Researcher: The target is the ribonuclease P protein component from Cellvibrio: MPAEIEFQQPASSNHSRDNFCFGKSLRLLCAADFKPVFDNAPLRASHQNFLILARFNQLPNGRLGLVMAKKHIRHAVERNRIKRLVRENFRLQQQAFVGVDMIVLSRNGLDKLSNSEFTQQLNQQWQRIFKKMRHHRLTSQAQTSPATKVEPQQVNADVKTIDH

The starting minibinder is: PLSLEEISRRLYAEVLPYIRRKSKSEEEAEKNILVVMAFNSGTKNEGKSMEEGIEFAKDLLGDVPEDLLNEIREVYRRLSQ

Computed backbone of the complex, before any changes:
Amino acid sequence: MPAEIEFQQPASSNHSRDNFCFGKSLRLLCAADFKPVFDNAPLRASHQNFLILARFNQLPNGRLGLVMAKKHIRHAVERNRIKRLVRENFRLQQQAFVGVDMIVLSRNGLDKLSNSEFTQQLNQQWQRIFKKMRHHRLTSQAQTSPATKVEPQQVNADVKTIDH
Amino acid sequence: PLSLEEISRRLYAEVLPYIRRKSKSEEEAEKNILVVMAFNSGTKNEGKSMEEGIEFAKDLLGDVPEDLLNEIREVYRRLSQ
């Protein structure tokens, strides 16, 4: 029996991706999901071959977005390899990412890393993110809005700037 | 003069119709929107100049159409005069 015959829930439509990106997955799927992270990413980790931008969300789970540029990774099979490694790594650790939206972006040379080399480097950057999450949570407990910000480059962007 | 926040908001709104007109697929349009978001992040959040913001977006997102970058420049210059 094909699943598209059931009438309890209408089958999702690709024409409505913007609405589905809004609240249905563990993935950042559309520009509206990415915008708050690009606007303000206080949790970030940089590596020679990739970048992680992250911010807290108000969800009971983490969400993952991927940007694998052809300039950095010329062959589609290599982009797909890296995407699978990141998704699998995220899935196996998703309890650690609860409450965080993150984007992993390629940089030059990412495709030259073997699976084990990339996974090792990715885990090292996750540890930097986890440390920053703990620090941010402790700082938020003592939240006072002093004139001087404690950490560099902590600029709060309004999530209300998204216009669709 | 407009604040950087207001420039970023208007630039996003003004470049979006250009992206929808010029992009040949939804996937291409979504990528081009990310370019605008990266540019705004560079200028608004990181204090980069217009050209530094362009370079920031190119470094993050790779293959960026030059026509799109020129549109971003023209709109940004007008809004930031």
């Amino acid at each position: 029996m094909p699943a598209e015959i059931e009438f309890q829930q209408p089958a999702s439509s690709n024409h409505s991706r913007d609405n589905f990106c809004f609240g249905k997955s563990l993935r950042l799927l559309c520009a509206a999901d990415f915008k708050p992270v690009f606007d303000n990413a206080p949790l970030r980790a940089s590596h020679q071959n990739f970048l992680i931008l992250a911010r807290f969300n108000q969800l009971p789970n983490g969400r993952l977005g991927l940007v694998m540029a052809k300039k950095h990774i010329r062959h589609a099979v290599e982009r797909n390899r890296i995407k699978r490694l990141v998704r699998e790594n995220f899935r196996l650790q998703q309890q650690a990412f609860v409450g965080v939206d993150m984007i992993v972006l390629s940089r030059n040379g990412l495709d030259k890393l073997s699976n084990s080399e990339f996974t090792q480097q990715l885990n090292q950057q996750w540890q930097r993110i986890f440390k920053k999450m703990r620090h941010h949570r402790l700082t938020s407990q003592a939240q006072t809005s002093p004139a001087t910000k404690v950490e560099p480059q902590q600029v709060n962007a309004d999530v209300k700037t998204i216009d669709h | 003069p407009l604040s950087l926040e207001e420039i970023s908001r208007r630039l996003y709104a003004e470049v979006l119709p250009y992206i929808r007109r010029k992009s040949k697929s939804e996937e291409e349009a979504e990528k081009n929107i990310l370019v605008v978001m990266a540019f705004n992040s560079g200028t608004k959040n990181e204090g980069k100049s217009m050209e530094e913001g362009i370079e920031f977006a190119k470094d993050l997102l790779g293959d960026v159409p030059e026509d799109l970058l020129n549109e971003i420049r023209e709109v940004y210059r007008r809004l930031s005069q």

What is the site like?

Modeller: It spans helix, strand and loops, with hydrophobic target residues such as Phe34, Phe38 and Leu105 among charged ones. Every structure and outcome here is predicted, with nothing measured in a lab.

Researcher: What does p.Tyr12Trp + p.Glu30Tyr + p.Leu34Phe + p.Met37Trp do to the binder?

Modeller: Tyr12 rests on target Lys35, Glu30 hydrogen-bonds to target Ala31's backbone, and Leu34 and Met37 cover target Phe34 and Phe38. The design comes out far behind in the prediction, with no reliable pose. The larger rings may crowd the interface.

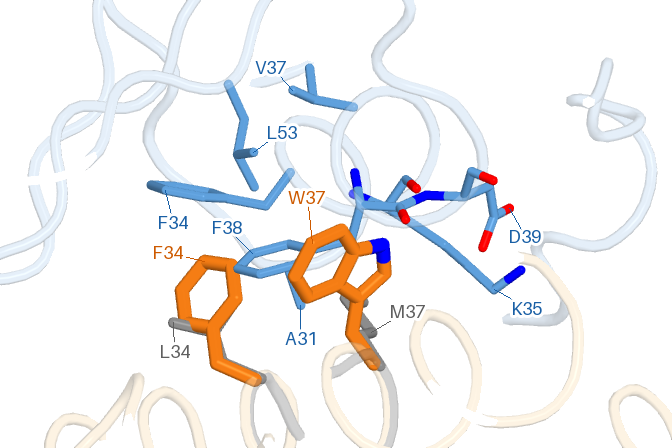
Binder p.Met37Trp + p.Leu34Phe overlaid on the earlier pose near target Phe34 and Phe38, with old side chains gray, new ones orange and target residues blue. These views use one predicted model apiece and draw its polar contacts as dashes; the description keeps to bonds found in a majority of the models.

Researcher: And p.Tyr12Ile + p.Glu30Lys + p.Met37Ala?

Modeller: The original residues all meet the target helix between Ala31 and Phe38. The calculation strongly disfavors this design and cannot place it confidently, perhaps because smaller side chains at 12 and 37 leave gaps.

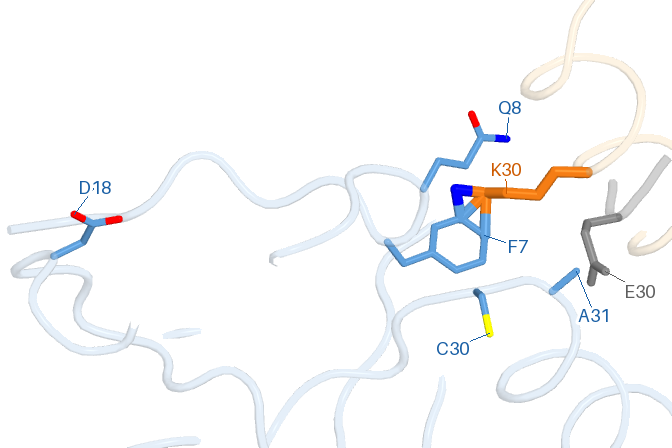
Binder p.Glu30Lys near target Cys30 and Ala31.

Researcher: What about p.Ile33Leu + p.Met37Lys + p.Leu61Phe?

Modeller: Ile33 touches target Ala31, Met37 the target phenylalanines, and Leu61 target Val67. This is expected to be a much weaker binder, its placement uncertain. Burying a charge at 37 could contribute.

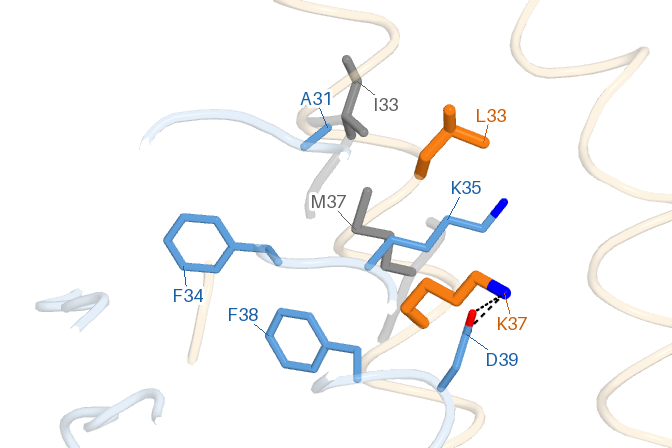
Binder p.Met37Lys + p.Ile33Leu near target Ala31 and Phe38.

Researcher: How does p.Arg20Ser + p.Met37Tyr + p.Ser41Trp + p.Leu60Tyr fare?

Modeller: Arg20 has no lasting contact, Met37 lies on the target helix, Ser41 hydrogen-bonds to target Phe38's backbone, and Leu60 meets target Leu105. It is far inferior by the score, with no trustworthy pose to show why.

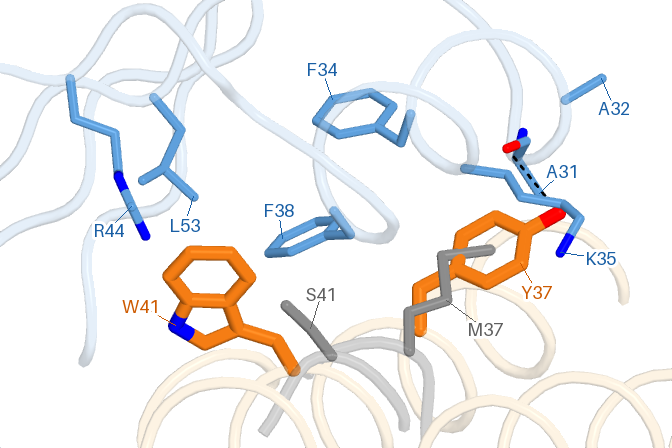
Binder p.Met37Tyr + p.Ser41Trp near target Phe38 and Leu53.

Researcher: And p.Glu26Arg + p.Ser41Tyr + p.Leu61Met?

Modeller: Glu26 has no steady partner, Ser41 bonds to target Phe38's backbone, and Leu61 touches target Val67. The modelled interface improves greatly, and this replaces the starting design as the reference for further mutations.

In a shifted pose, Tyr41 lies against target Phe38, Leu51 and Leu53. Met61 touches target Ile5 and pairs backbones with target Ala3, while Arg26 stays free. Binder Asp59 gains a salt bridge to target Lys71, and binder Asn45 loses its backbone bond at target Asp39. The tyrosine plausibly covers hydrophobic surface beyond serine's reach, though its share is not isolated.

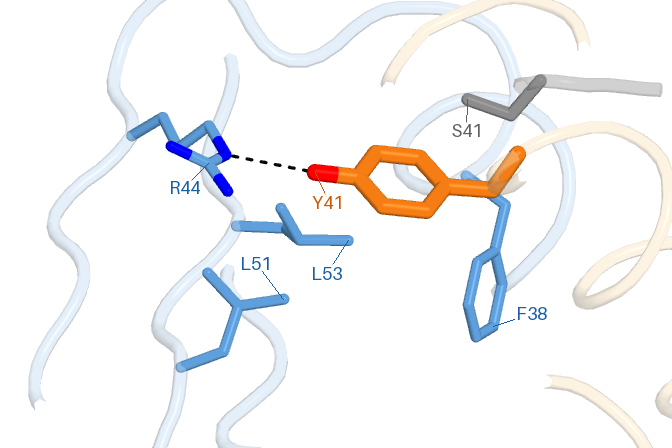
Binder p.Ser41Tyr near target Phe38, Leu51 and Leu53.

Researcher: What follows from p.Lys31Phe + p.Met37Leu + p.Tyr41Ser + p.Leu60Ile?

Modeller: Lys31 grazes the target's N-terminal segment, Met37 and Tyr41 share target Phe38, and Leu60 meets target Val67 and Leu105. The design falls far behind in the prediction and lacks a dependable pose. Losing the tyrosine ring may contribute.

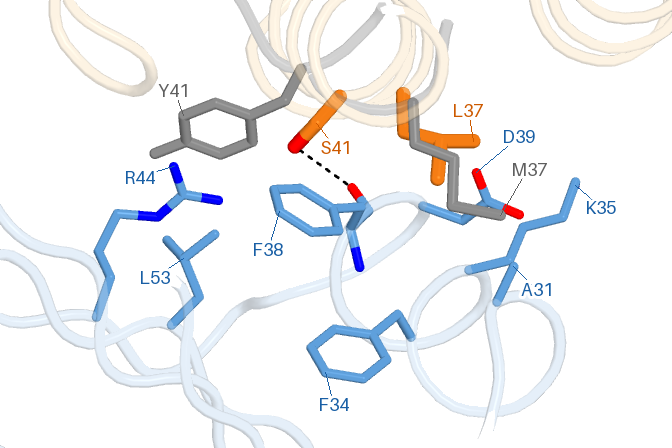
Binder p.Met37Leu + p.Tyr41Ser near target Phe38 and Leu53.

Researcher: And p.Met37Gly alone?

Modeller: Met37 nestles among target Ala31, Phe34, Lys35 and Phe38. A much weaker binder is expected, with no convincing placement. Glycine removes that hydrophobic packing and probably also loosens the binder's second helix.

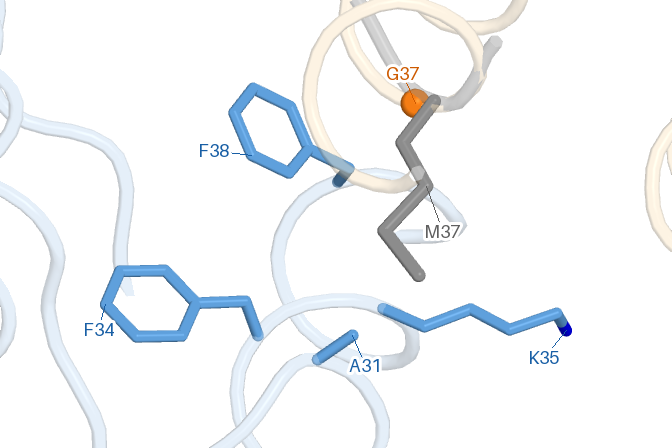
Binder p.Met37Gly near target Ala31, Phe34, Lys35 and Phe38.

Researcher: What about p.Asp59Ala?

Modeller: Asp59, on the third helix, forms the salt bridge with target Lys71. The modelled interface deteriorates sharply. The pose moves, Ala59's backbone bonds to target His72, and binder Glu30 leaves target Phe7. The charge pair likely helps hold the binder in position.

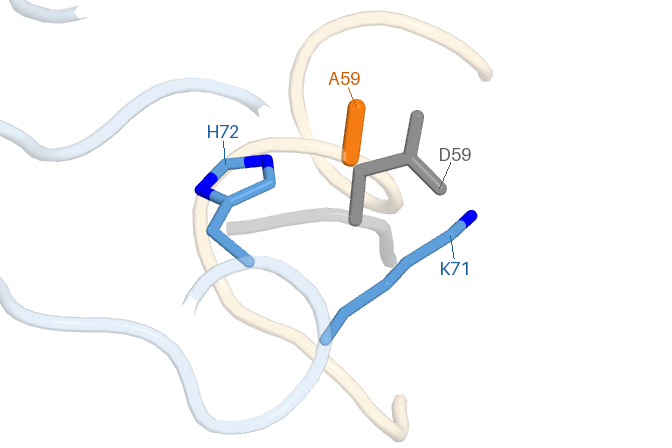
Binder p.Asp59Ala near target Lys71 and His72.

Researcher: And p.Arg9Glu?

Modeller: Arg9, on the first helix, has no persistent target contact. The prediction is essentially unchanged, and the reference stays. Glu9 finds no partner either, which probably explains the tolerance.

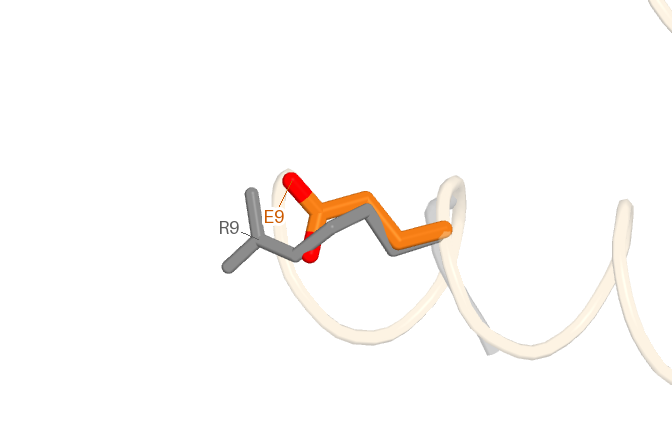
Binder p.Arg9Glu, with no target residue close enough to draw.

Researcher: How about p.Tyr12Phe + p.Arg26Leu + p.Asp63Met?

Modeller: Tyr12 touches target Lys35 and Arg26 is free. Loop residue Asp63 lies against target Met1 and Pro2, bonding to the former's backbone. The calculation heavily disfavors the design and leaves its pose unresolved, possibly in part because methionine cannot keep that bond.

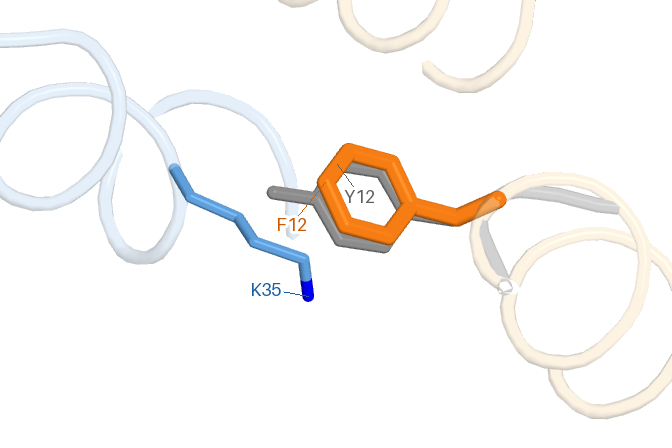
Binder p.Tyr12Phe overlaid on the earlier pose near target Lys35.

Researcher: And p.Arg26His + p.Lys44Tyr + p.Met61Tyr?

Modeller: Arg26 is unengaged, Lys44 bonds to target Asp39's backbone, and Met61 meets target Ala3 and Ile5. This is greatly inferior by the score, without a credible pose. Rigid rings may fit poorly where flexible chains sit.

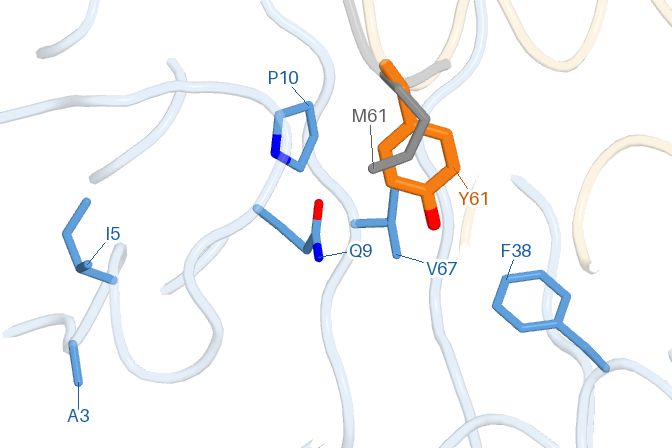
Binder p.Met61Tyr near target Ala3, Ile5 and Val67.

Researcher: What of p.Lys31Glu + p.Leu34Ala + p.Tyr41Phe + p.Asp59Glu?

Modeller: Lys31 brushes the target's N-terminal segment, and Leu34 contacts target Ile5, Phe7 and Phe34. Tyr41 covers its hydrophobic patch, and Asp59 pairs with target Lys71. Predicted binding is much weaker and the placement unclear. Shortening Leu34 may open a cavity, but the causes cannot be separated.

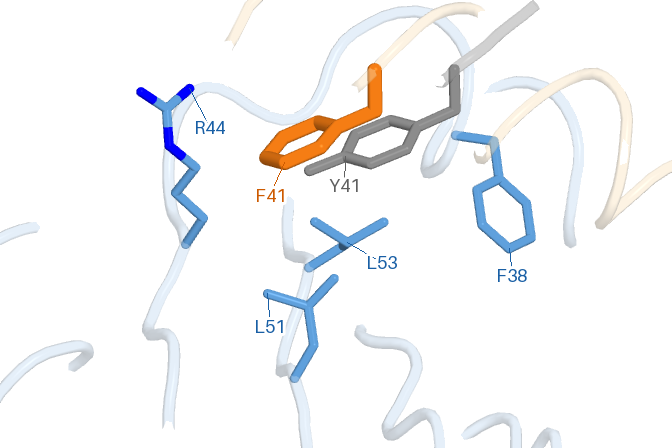
Binder p.Tyr41Phe near target Phe38, Arg44 and Leu53.

Researcher: And p.Tyr12Phe + p.Asn45Met + p.Leu60Tyr?

Modeller: Tyr12 meets target Lys35, Asn45 skims target Phe38 to Asn40, and Leu60 touches target Val67 and Leu105. The design comes out far behind in the prediction. In a shifted pose, Phe12 keeps its contact and Met45 grazes target Asp39 and Arg44. Tyr60 adds target Ala69, His72 and a bond to target Ser106's backbone. These contacts do not explain the loss.

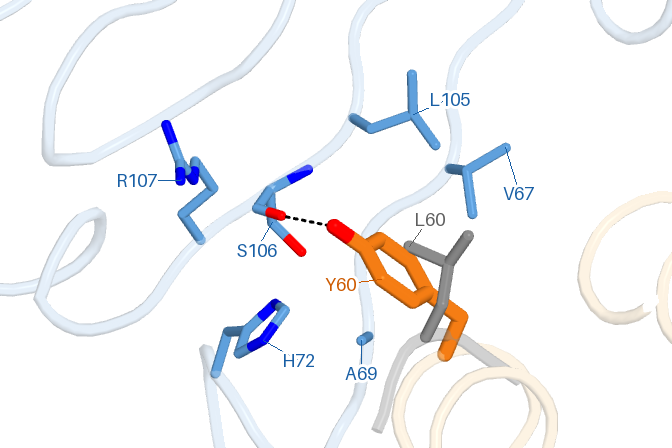
Binder p.Leu60Tyr near target Val67, His72, Leu105 and Ser106.

Researcher: What does p.Met37Trp + p.Tyr41Leu + p.Gly62Tyr do?

Modeller: Met37 and Tyr41 both contact target Phe38, while Gly62 lightly touches target Met1 and Ala3. The modelled interface deteriorates severely, leaving no reliable pose. Reshaping both side chains at target Phe38 may spoil the fit.

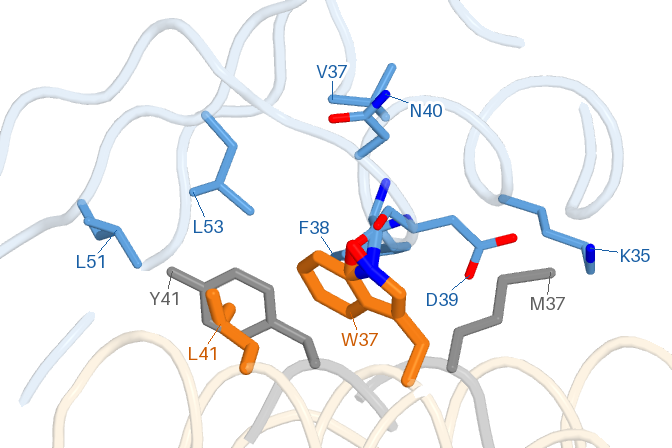
Binder p.Met37Trp + p.Tyr41Leu near target Phe38 and Leu53.

Researcher: And p.Asn45Leu?

Modeller: Asn45, on the second helix, only skims target Phe38, Asp39 and Asn40. The calculation favors this design, which becomes the reference. Leu45 settles against target Asn40, and binder Tyr41 gains contact with target Arg44. Leucine probably supplies packing where asparagine's polar group has no firm partner.

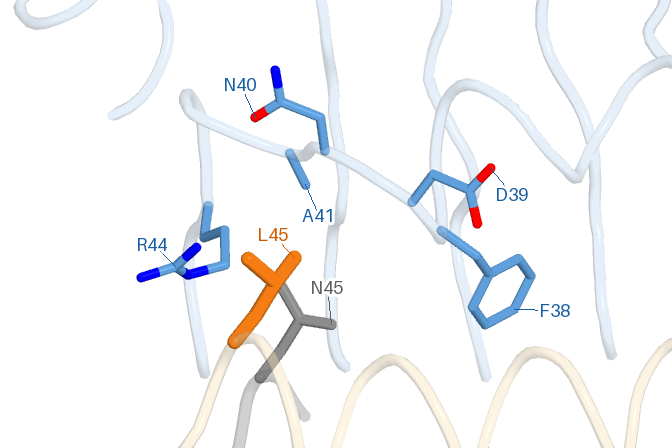
Binder p.Asn45Leu near target Asn40, Ala41 and Arg44.

Researcher: How does p.Met37Pro + p.Leu45Asn + p.Lys48Met fare?

Modeller: Met37 sits on the target helix, Leu45 meets target Asn40, and Lys48 has no regular partner. It is far inferior by the score. Pro37 retains only target Lys35 and Phe38, Asn45 makes glancing contact, and Met48 stays free. As the pose shifts, binder Glu30 and Ile33 lose target Ala31, although binder Leu34 gains it and binder Phe56 reaches target Leu51. Proline may distort the binder's helix.

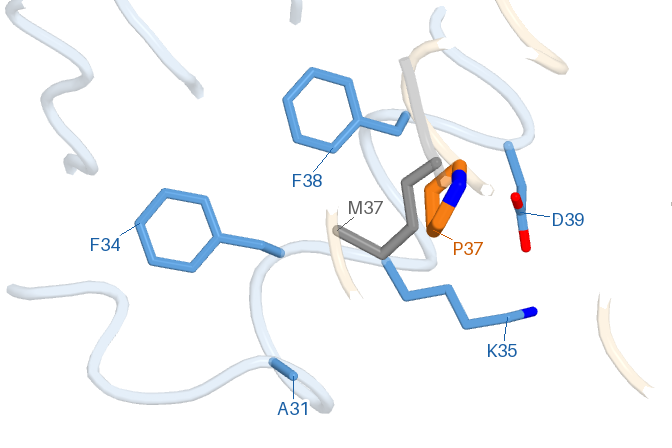
Binder p.Met37Pro near target Lys35 and Phe38.

Researcher: And p.Tyr12Asp + p.Glu30Met + p.Tyr41Glu + p.Gly62Glu?

Modeller: Tyr12 touches target Lys35, Glu30 bonds to target Ala31, Tyr41 meets target Arg44 and Leu53, and Gly62 grazes target Lys71. This is expected to be a far weaker binder, with no settled pose. Acidic groups may be poor substitutes for aromatic packing, even near positive residues.

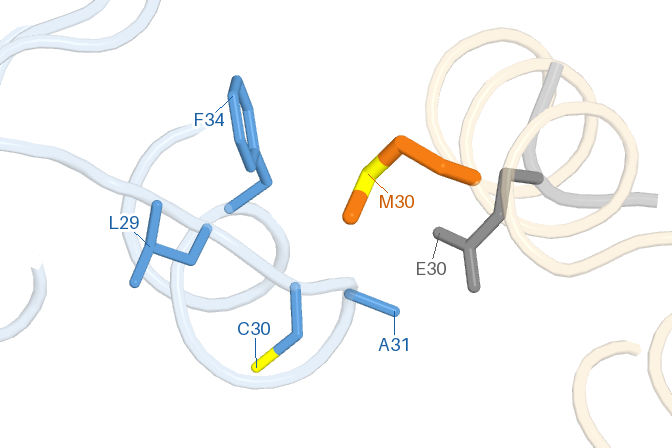
Binder p.Glu30Met near target Cys30 and Ala31.

Researcher: What about p.Pro1Ser + p.Arg9Glu + p.Lys31Ala + p.Ile33Lys?

Modeller: Only Ile33 has a steady contact, with target Ala31. The design comes out ahead in the prediction and becomes the reference. Binder Ala31 fits against target Pro2 and Ile5, Lys33 keeps target Ala31, and Ser1 and Glu9 remain free. Binder Leu34 and Lys44 gain packing against target Ala31 and Asp39, respectively. The small alanine may let the target's N-terminal segment approach, though no single mutation can be credited.

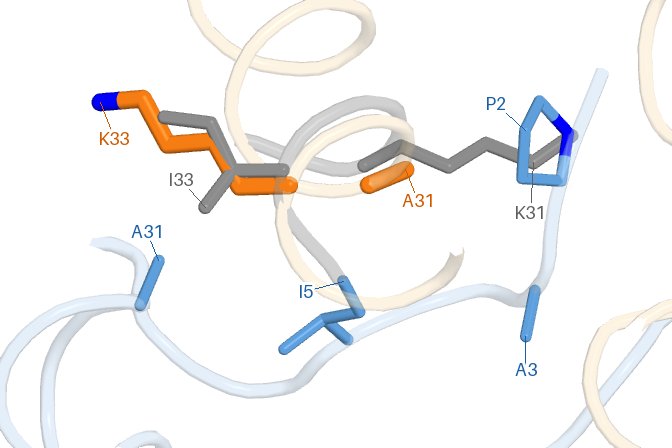
Binder p.Lys31Ala + p.Ile33Lys near target Pro2, Ile5 and Ala31.

Researcher: Which design is best overall?

Modeller: That one, far superior to the start by the score and with a confidently predicted interface. It carries p.Pro1Ser + p.Arg9Glu + p.Glu26Arg + p.Lys31Ala + p.Ile33Lys + p.Ser41Tyr + p.Asn45Leu + p.Leu61Met, giving: SLSLEEISERLYAEVLPYIRRKSKSREEAEANKLVVMAFNYGTKLEGKSMEEGIEFAKDLMGDVPEDLLNEIREVYRRLSQ

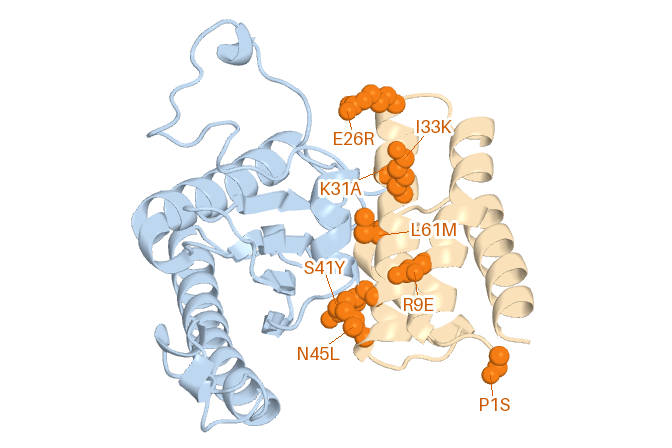
The final complex, with the target pale blue, the binder pale orange and side chains that differ from the start as orange spheres.

Researcher: What does this target want from a binder?

Modeller: The predictions favor methionine at binder position 37 against target Phe34 and Phe38, aspartate at 59 opposite target Lys71, and leucine at 45 beside target Asn40. Single mutations support each of these.

Combined mutations suggest tyrosine at 41 over target Phe38, Arg44 and Leu53, with a small residue at 31 and methionine at 61 along the target's N-terminal segment. Binder Leu34 and Leu60 add aliphatic packing, while binder Tyr12 and Glu30 meet the target helix.

The calculations argue against stripping the side chain from 37 or the charge from 59. Designs with aromatic rings at 34, 37, 60 or 61 are also disfavored, although those always carry other mutations too.